Target, an alpha-L-rhamnosidase C-terminal domain-containing protein from Sphingomonas (possibly one domain of the full protein): MNSYNHYAFGAVVGFFYRRLAGIAPAAPGFRRIAVRPVWLPAVGRVAARFESPVGLIATATDGDANGLTRLTLTVPANTVVEVELLAREWREGGTPIDAHPDIRAFTRAGDLVRFEVGSGAYEFSILP

Starting design, a 66-residue minibinder: NELTKAEMIALTEESAEEIHRGFVEALKEAGTASPATLELTVRFIDENGEPVEVTVNLSYHPEDDQ

Predicted starting complex, target first:
């Protein structure tokens, strides 16, 4: 192991944890939560279970050398999650996210897609 | 990318204080009056090609006992 890889790993893990641990309401009362996952191949899969004042918010990521390929998401009752991902051919349960009946406020801005989901369990993937 | 299992665990644990501080600060900024917990699980591939999971558990307790 060389010092560069050790240092870079620690800084990367710390950043990723801060993103998840720093879950901030997108609106007062935690009824809107932001989820902006980052895929870091050196770290691998990350799963988080946040038992928040509004209920369980859970995420799990997966990916490959080309980036994030899967995001699972659990959203508690009466809560909206704003999701931000790199723009790719994302699907939820086999349905493209830009044509998905349960996905709202879909926008594409350059290299990013943003959308909202409500209460439920979701599996976002770039595979058919 | 060839960190040992022990090194991965140590790095995760070394980050825990910083993550905990950010977690508490975010919940205080949101005005959270209820307890909350965060469980983070990170899955690595170790030096032998085996999957390793490291879990960090954090708790938020409002200042009801201060």
């Amino acid at each position: 192991m060389n010092s560069y890889n050790h240092y870079a790993f620690g800084a990367v893990v710390g950043f990723f944890y801060r993103r998840l641990a720093g879950i901030a309401p997108a609106a007062p009362g935690f009824r809107r939560i932001a989820v902006r996952p980052v895929w870091l191949p050196a770290v691998g899969r990350v799963a988080a279970r946040f038992e928040s004042p509004v209920g369980l918010i859970a995420t799990a990521t997966d990916g490959d050398a080309n980036g994030l390929t899967r995001l699972t998401l659990t959203v508690p009752a009466n809560t909206v999650v704003e999701v931000e991902l790199l723009a790719r051919e994302w699907r939820e349960g086999g349905t493209p996210i830009d044509a998905h009946p349960d996905i709202r406020a879909f926008t594409r801005a350059g290299d990013l897609v943003r959308f909202e989901v409500g209460s439920g369990a979701y599996e976002f993937s770039i595979l058919p | 990318n060839e960190l040992t299992k022990a090194e991965m665990i140590a790095l995760t644990e070394e980050s825990a204080e910083e993550i905990h501080r950010g977690f508490v600060e975010a919940l205080k900024e949101a005005g959270t009056a209820s307890p909350a917990t965060l469980e983070l699980t990170v899955r690595f591939i170790d030096e032998n090609g085996e999957p390793v999971e490291v879990t960090v558990n954090l708790s938020y307790h409002p200042e009801d006992d201060q």

The site on the target includes helical Tyr17, strand residues Ile23 to Pro25, Ile33 and Gly44 to Glu51, and loop residues such as Phe30, Val43 and Ser52 to Val54. All structures and binding effects here are predicted by computer, and none is measured in a laboratory. The starting design, which the model cannot place confidently on the target, serves as the current lead.

## Design 1: L3M

Problem: What does L3M, in a loop near the binder's N-terminus, do to predicted binding?

Solution: The model sees essentially no change. Methionine is a more flexible hydrophobic residue than leucine, but neither version settles into a reliable pose, so there are no contacts to compare. The edit is dropped.

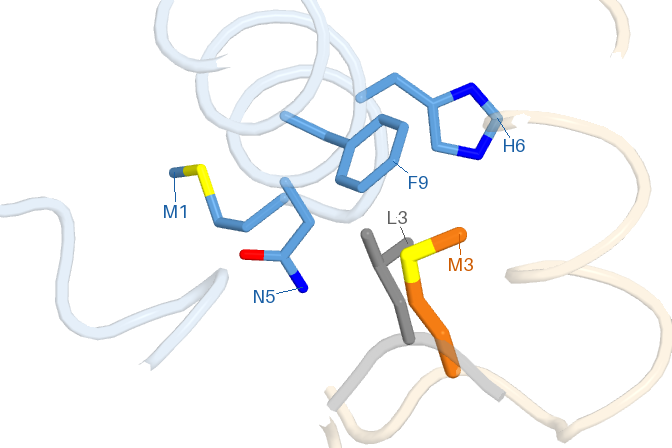
L3M with target Met1, Asn5, His6 and Phe9; in close-ups the old side chain is gray, the new one orange and the target's residues blue. The close-ups each come from a single predicted structure, whose polar contacts are dashed; the description keeps to bonds found in a majority of the models.

## Design 2: A26Y

Problem: How does A26Y, which puts a large aromatic residue in the binder's first helix, fare?

Solution: This design is about as likely to bind as the current lead, by the model. Tyr26 rests against target Leu20 and Ala21, while the alanine version has no dependable placement. The contact brings no clear gain, and Ala26 stays.

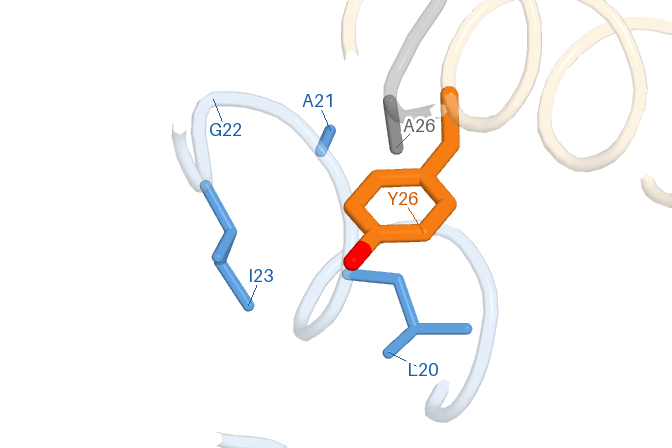
A26Y with target Leu20, Ala21, Gly22 and Ile23.

## Design 3: F23Y

Problem: F23Y adds a hydroxyl to a ring in the same helix. What follows?

Solution: The edit is expected to help. Where the binder had no reliable pose, Tyr23 now lies against target Ile23, Pro25, Phe30 and Phe50 and hydrogen-bonds to the backbone of target Ile23. The ring suits this hydrophobic patch, and the hydroxyl may help fix its orientation. This design becomes the current lead.

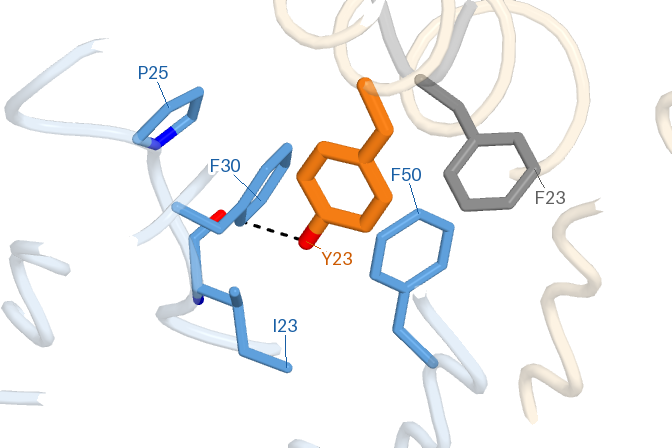
F23Y in an overlay with target Ile23, Pro25, Phe30 and Phe50.

## Design 4: M8N and E18D

Problem: What happens when the binder's first helix takes both M8N and E18D?

Solution: The pair is expected to hurt badly. In the current lead, Met8 touches target Val43 and Glu18 forms a salt bridge with target Arg18; the variant has no trustworthy pose. Asparagine is polar, aspartate has less reach than glutamate, and both favor helices less than the residues they replace. Either edit could be responsible, and both are discarded.

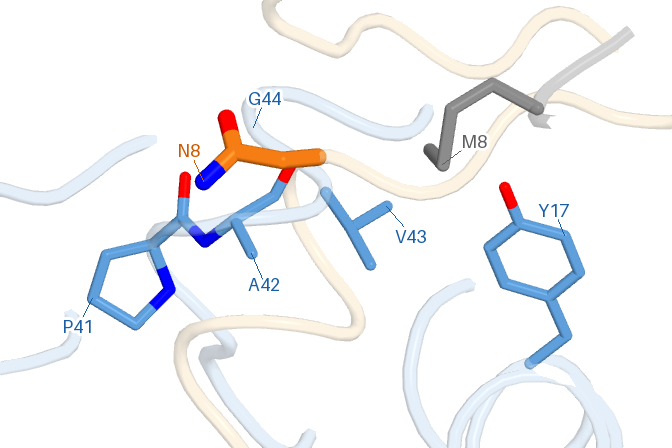
M8N in an overlay with target Tyr17, Pro41, Ala42, Val43 and Gly44.

## Design 5: R43Q

Problem: R43Q removes a positive charge from the binder's first strand. How does the model respond?

Solution: It finds the design far less likely to bind. Binder Arg43 hydrogen-bonds backbone to backbone with target Arg45 and leans against it, despite their like charges. With glutamine, the model can no longer place the binder confidently. Relieving repulsion might seem useful, and the contacts do not readily explain the loss. Arg43 stays.

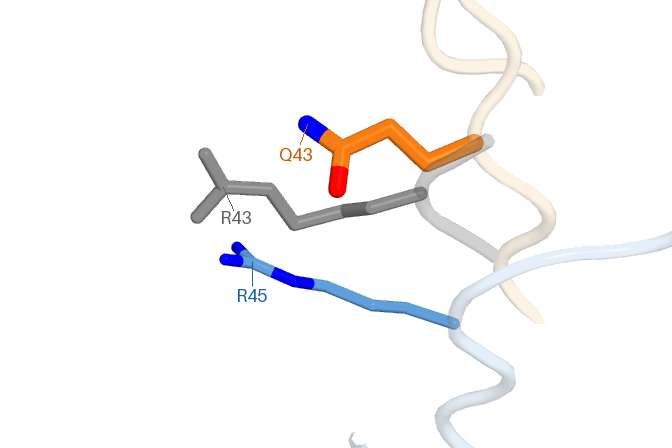
R43Q with target Arg45.

## Design 6: L11S

Problem: What is the effect of L11S, which puts a small polar residue in the binder's first helix?

Solution: The design is much less likely to bind, by the model. Leu11 sits against target Gly10 and Val13, whereas the serine variant has no settled pose. Serine probably cannot cover that nonpolar surface, and it may also weaken the helix. Leu11 is retained.

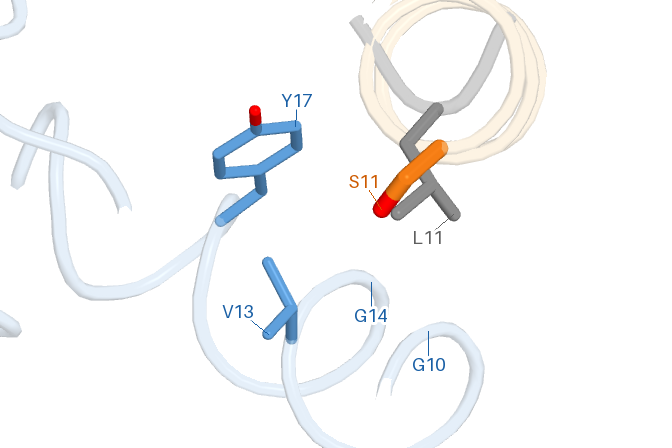
L11S in an overlay with target Gly10, Val13, Gly14 and Tyr17.

## Design 7: T32E and L38F

Problem: How does the binder fare with T32E in a loop and L38F in its first strand?

Solution: Together they are expected to help. Leu38 touches target Phe50, while Phe38 spreads across Ala48, Arg49 and Phe50. In the loop, Thr32 rests on target Pro53, whereas Glu32 only grazes Val54. The broader aromatic contact is a plausible cause, but the edits are not tested separately. Both enter the current lead.

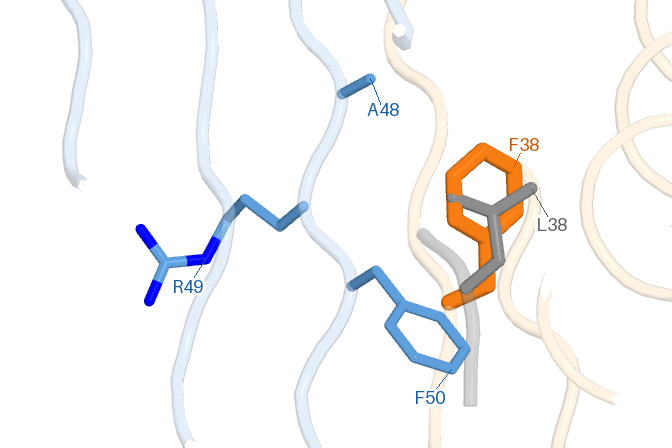
L38F with target Ala48, Arg49 and Phe50.

## Design 8: H20F

Problem: H20F exchanges one ring for another in the binder's first helix. Does it matter?

Solution: By the model, the design is more likely to bind. His20 hardly reaches target Phe50, but Phe20 packs against it, and a nonpolar ring is probably the better partner there. Meanwhile, binder Leu27 trades target Phe50 for Pro53, and binder Ala36 loses contact with target Ser52. This design is now the current lead.

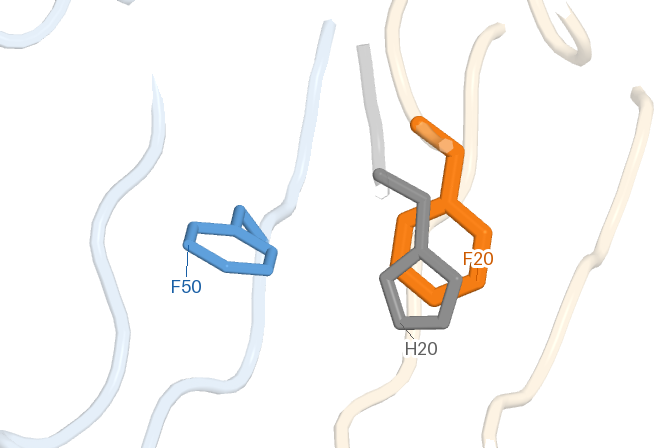
H20F with target Phe50.

## Design 9: R43Q

Problem: What does the strand edit R43Q do in the current lead, which now includes Phe20, Glu32 and Phe38?

Solution: Predicted binding is about unchanged. Gln43 keeps the backbone hydrogen bond to target Arg45 while shedding both the packing and the close like charge. The contrast with Design 5 suggests that an interface better supported elsewhere can absorb this edit. It is not adopted.

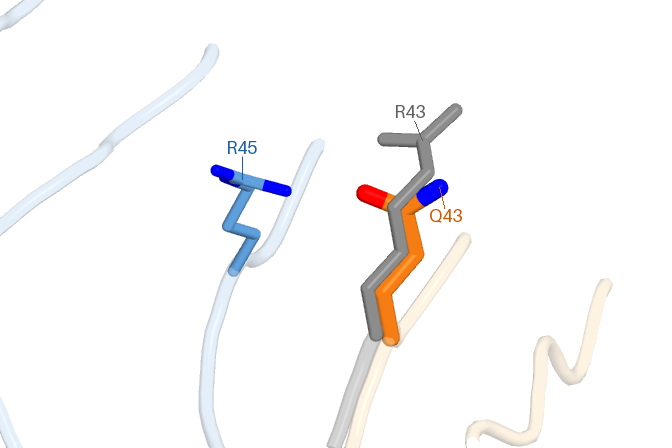
R43Q beside target Arg45.

## Design 10: E2R

Problem: What comes of E2R, a charge reversal in the binder's N-terminal loop?

Solution: It is expected to make no real difference. Neither Glu2 nor Arg2 stays in contact with the target, which probably explains why the sign of the charge matters so little. Glu2 remains.

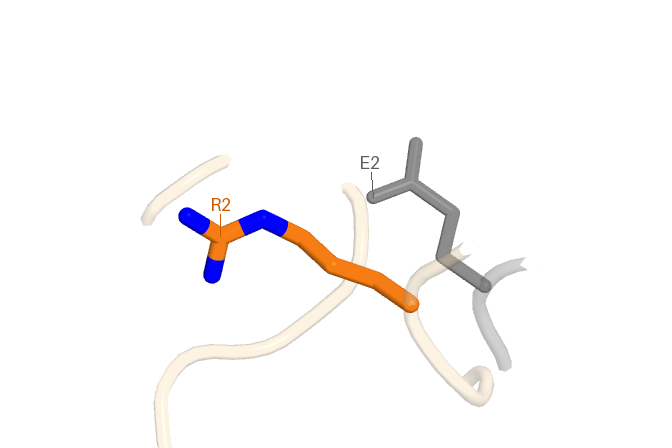
E2R, with no target residue near enough to be drawn.

## Design 11: I19M

Problem: I19M replaces a branched side chain in the binder's first helix with an unbranched one. What is the result?

Solution: The design is neither more nor less likely to bind, by the model. Ile19 brushes target Tyr17 and Ala21, while Met19 lies against Arg18. Binder Leu27 also loses its contact with target Pro53. Flexible methionine seems to be accommodated without a net benefit, and the current lead stands.

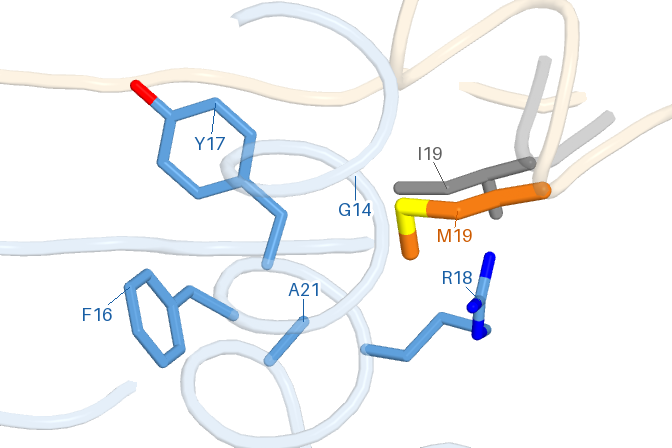
I19M with target Gly14, Phe16, Tyr17, Arg18 and Ala21.

## Design 12: E39L

Problem: How does E39L, a swap from acidic to hydrophobic in the binder's first strand, affect the prediction?

Solution: It is expected to hurt greatly. Like Glu39, Leu39 packs against target Arg49 and hydrogen-bonds to its backbone, but the pose shifts. Binder Tyr23 loses its hydrogen bond to target Ile23, Ala26 leaves target Phe30, and Leu40 leaves target Ala48. Glutamate may offer useful charge complementarity near Arg49, although no salt bridge is seen. Glu39 is kept.

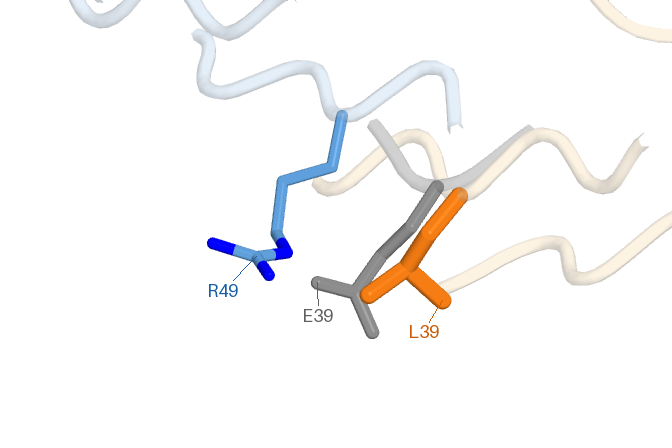
E39L with target Arg49.

## Design 13: Y23F and A36R

Problem: What happens when Y23F in the binder's first helix is combined with A36R in its first strand?

Solution: The model rates binding about the same. Phe23 lacks the hydrogen bond to target Ile23 but adds Ala24 and Pro25 to the ring's contacts. Arg36 touches target Phe50, as alanine does, and also reaches Pro53.

The pose moves, bringing binder Ile19 onto target Ile23 and Glu32 onto target Pro53, and giving Arg43 a backbone bond to target Gly44. Binder Met8, Ser34 and Glu39 lose their packing on target Val43, Pro53 and Arg49, respectively. Gains and losses may cancel, and the pair is set aside.

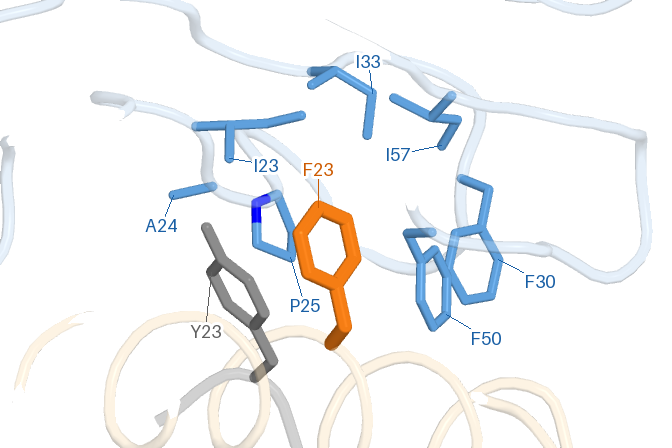
Y23F with target Ile23, Ala24, Pro25, Phe30, Ile33, Phe50 and Ile57.

## Design 14: R43F

Problem: What does an aromatic residue, introduced by R43F, do in the binder's first strand?

Solution: It is expected neither to help nor to hurt appreciably. Phe43 preserves the backbone bond and packing with target Arg45 and removes the like charge, while binder Leu40 loses touch with target Ala48. With no net gain, Arg43 stays.

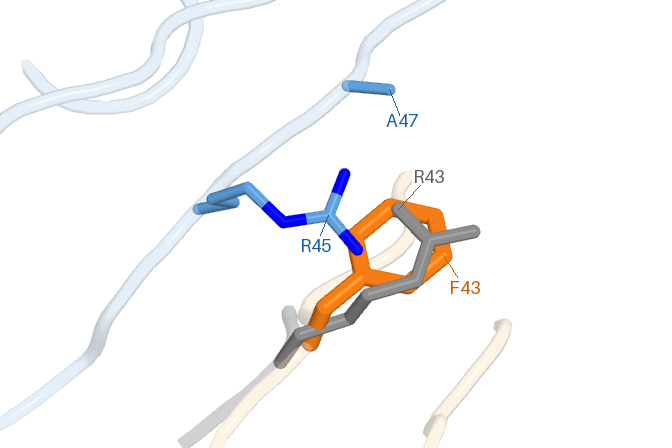
R43F with target Arg45 and Ala47.

## Design 15: R43S

Problem: How does a small side chain fare at that strand position, with R43S?

Solution: Again, the model finds little difference. Ser43 retains only the backbone hydrogen bond to target Arg45. Glutamine, phenylalanine and serine all keep that bond in this background, suggesting that the main chain now matters more here than the side chain. The current lead is unchanged.

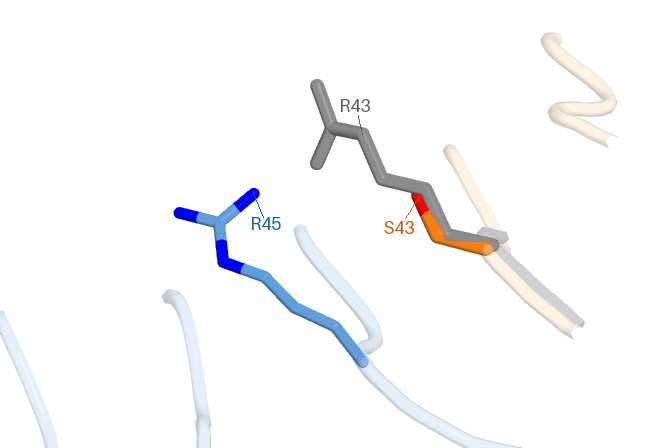
R43S with target Arg45.

## Design 16: I19F

Problem: What follows from I19F, which adds a ring to the binder's first helix?

Solution: The design is far less likely to bind, by the model. Phe19 exchanges isoleucine's light contact with target Tyr17 and Ala21 for a glancing one with Ile23. Binder Tyr23 loses its hydrogen bond to target Ile23, and Ala26 and Leu27 both come away from target Phe30. Since methionine is tolerated, the rigid, bulky ring may be what disturbs the helix's fit. Ile19 stays.

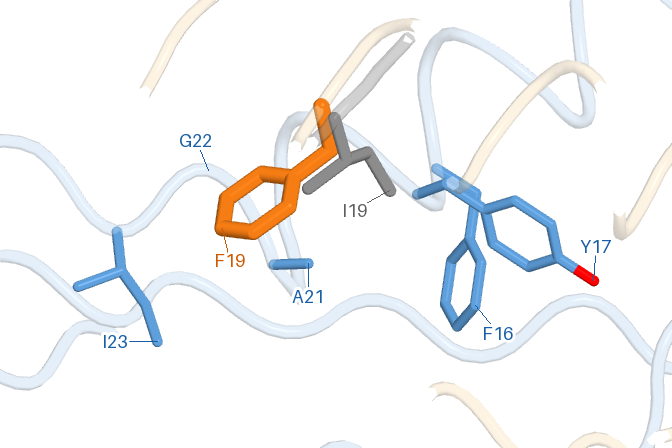
I19F with target Phe16, Tyr17, Ala21, Gly22 and Ile23.

## Design 17: E14P

Problem: What is predicted for E14P, within the binder's first helix?

Solution: This edit is expected to hurt severely. Glu14 has no lasting contact with the target, yet the proline variant cannot be placed with confidence. Proline lacks the backbone amide hydrogen that a helix needs, so it probably distorts the structure that presents other residues to the target. It is rejected.

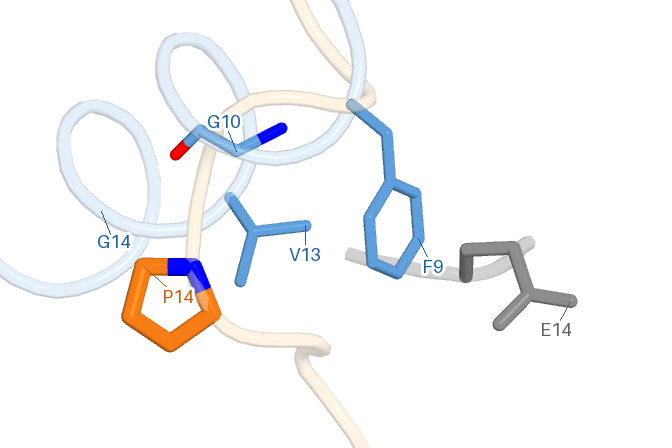
E14P in an overlay with target Phe9, Gly10, Val13 and Gly14.

## Design 18: Y23F and S34G

Problem: How does the binder fare when Y23F in its first helix is paired with S34G in the following loop?

Solution: This combination is more likely to bind, by the model. Phe23 gives up the hydrogen bond to target Ile23, keeps the packing on Ile23, Phe30 and Phe50, and adds Ala24, Pro25 and Ile33. Ser34 rests on target Pro53, which Gly34 only skims.

As the pose shifts, binder Ile19 meets target Ile23, and Leu27 moves from target Pro53 to Phe50 and Ser52. Binder Met8 and Glu39 stop packing on target Val43 and Arg49. Glycine's flexibility may let the ring settle more fully, but neither edit is tested alone in this background. Both are carried forward.

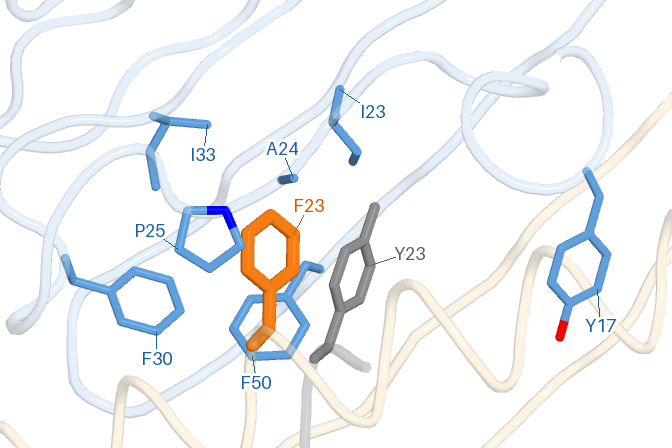
Y23F with target Tyr17, Ile23, Ala24, Pro25, Phe30, Ile33 and Phe50.

## What this target wants

Design 18 is the best overall: NELTKAEMIALTEESAEEIFRGFVEALKEAGEAGPATFELTVRFIDENGEPVEVTVNLSYHPEDDQ

It differs from the start by H20F, T32E, S34G and L38F, with position 23 back at phenylalanine. The model places it confidently and finds it far more likely to bind than the starting design.

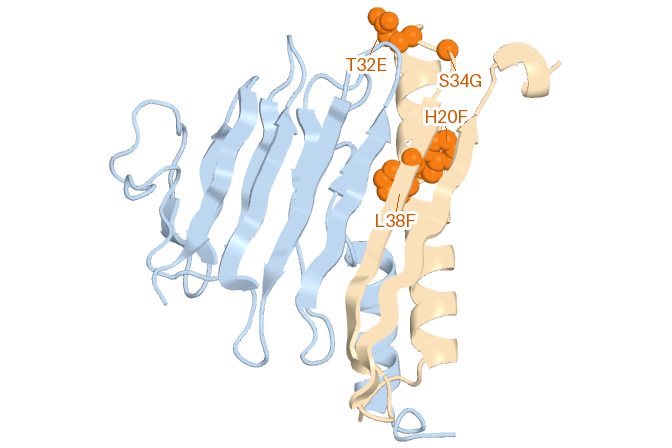
The whole final complex, with the target pale blue, the binder pale orange and side chains that differ from the start as orange spheres.

The predictions favor hydrophobic coverage of the target patch around Ile23, Pro25, Phe30 and Phe50. Binder Phe20, Phe23, Leu27 and Phe38 all meet target Phe50, and Ala26 lies against target Pro25 and Phe30. Position 23 suits an aromatic ring, with tyrosine or phenylalanine preferred according to the rest of the sequence. Farther along the helix, the model favors leucine over serine at position 11, which finally rests on target Tyr17, while Ser15 hydrogen-bonds to that tyrosine's backbone.

They also favor strand pairing: binder Thr37, Glu39, Thr41, Arg43 and Ile45 make backbone hydrogen bonds along the target from Glu51 to Ala42. Hydrophobic binder Leu40, Val42 and Phe44 cover target Ala48, Val46 and Val43. Glutamate is preferred to leucine at position 39, opposite target Arg49, while position 43 accepts varied side chains once Phe20, Glu32 and Phe38 are present.

The changes to avoid, by the model, are phenylalanine at binder position 19, serine at 11, leucine at 39, proline at helical position 14, and the combination of M8N and E18D.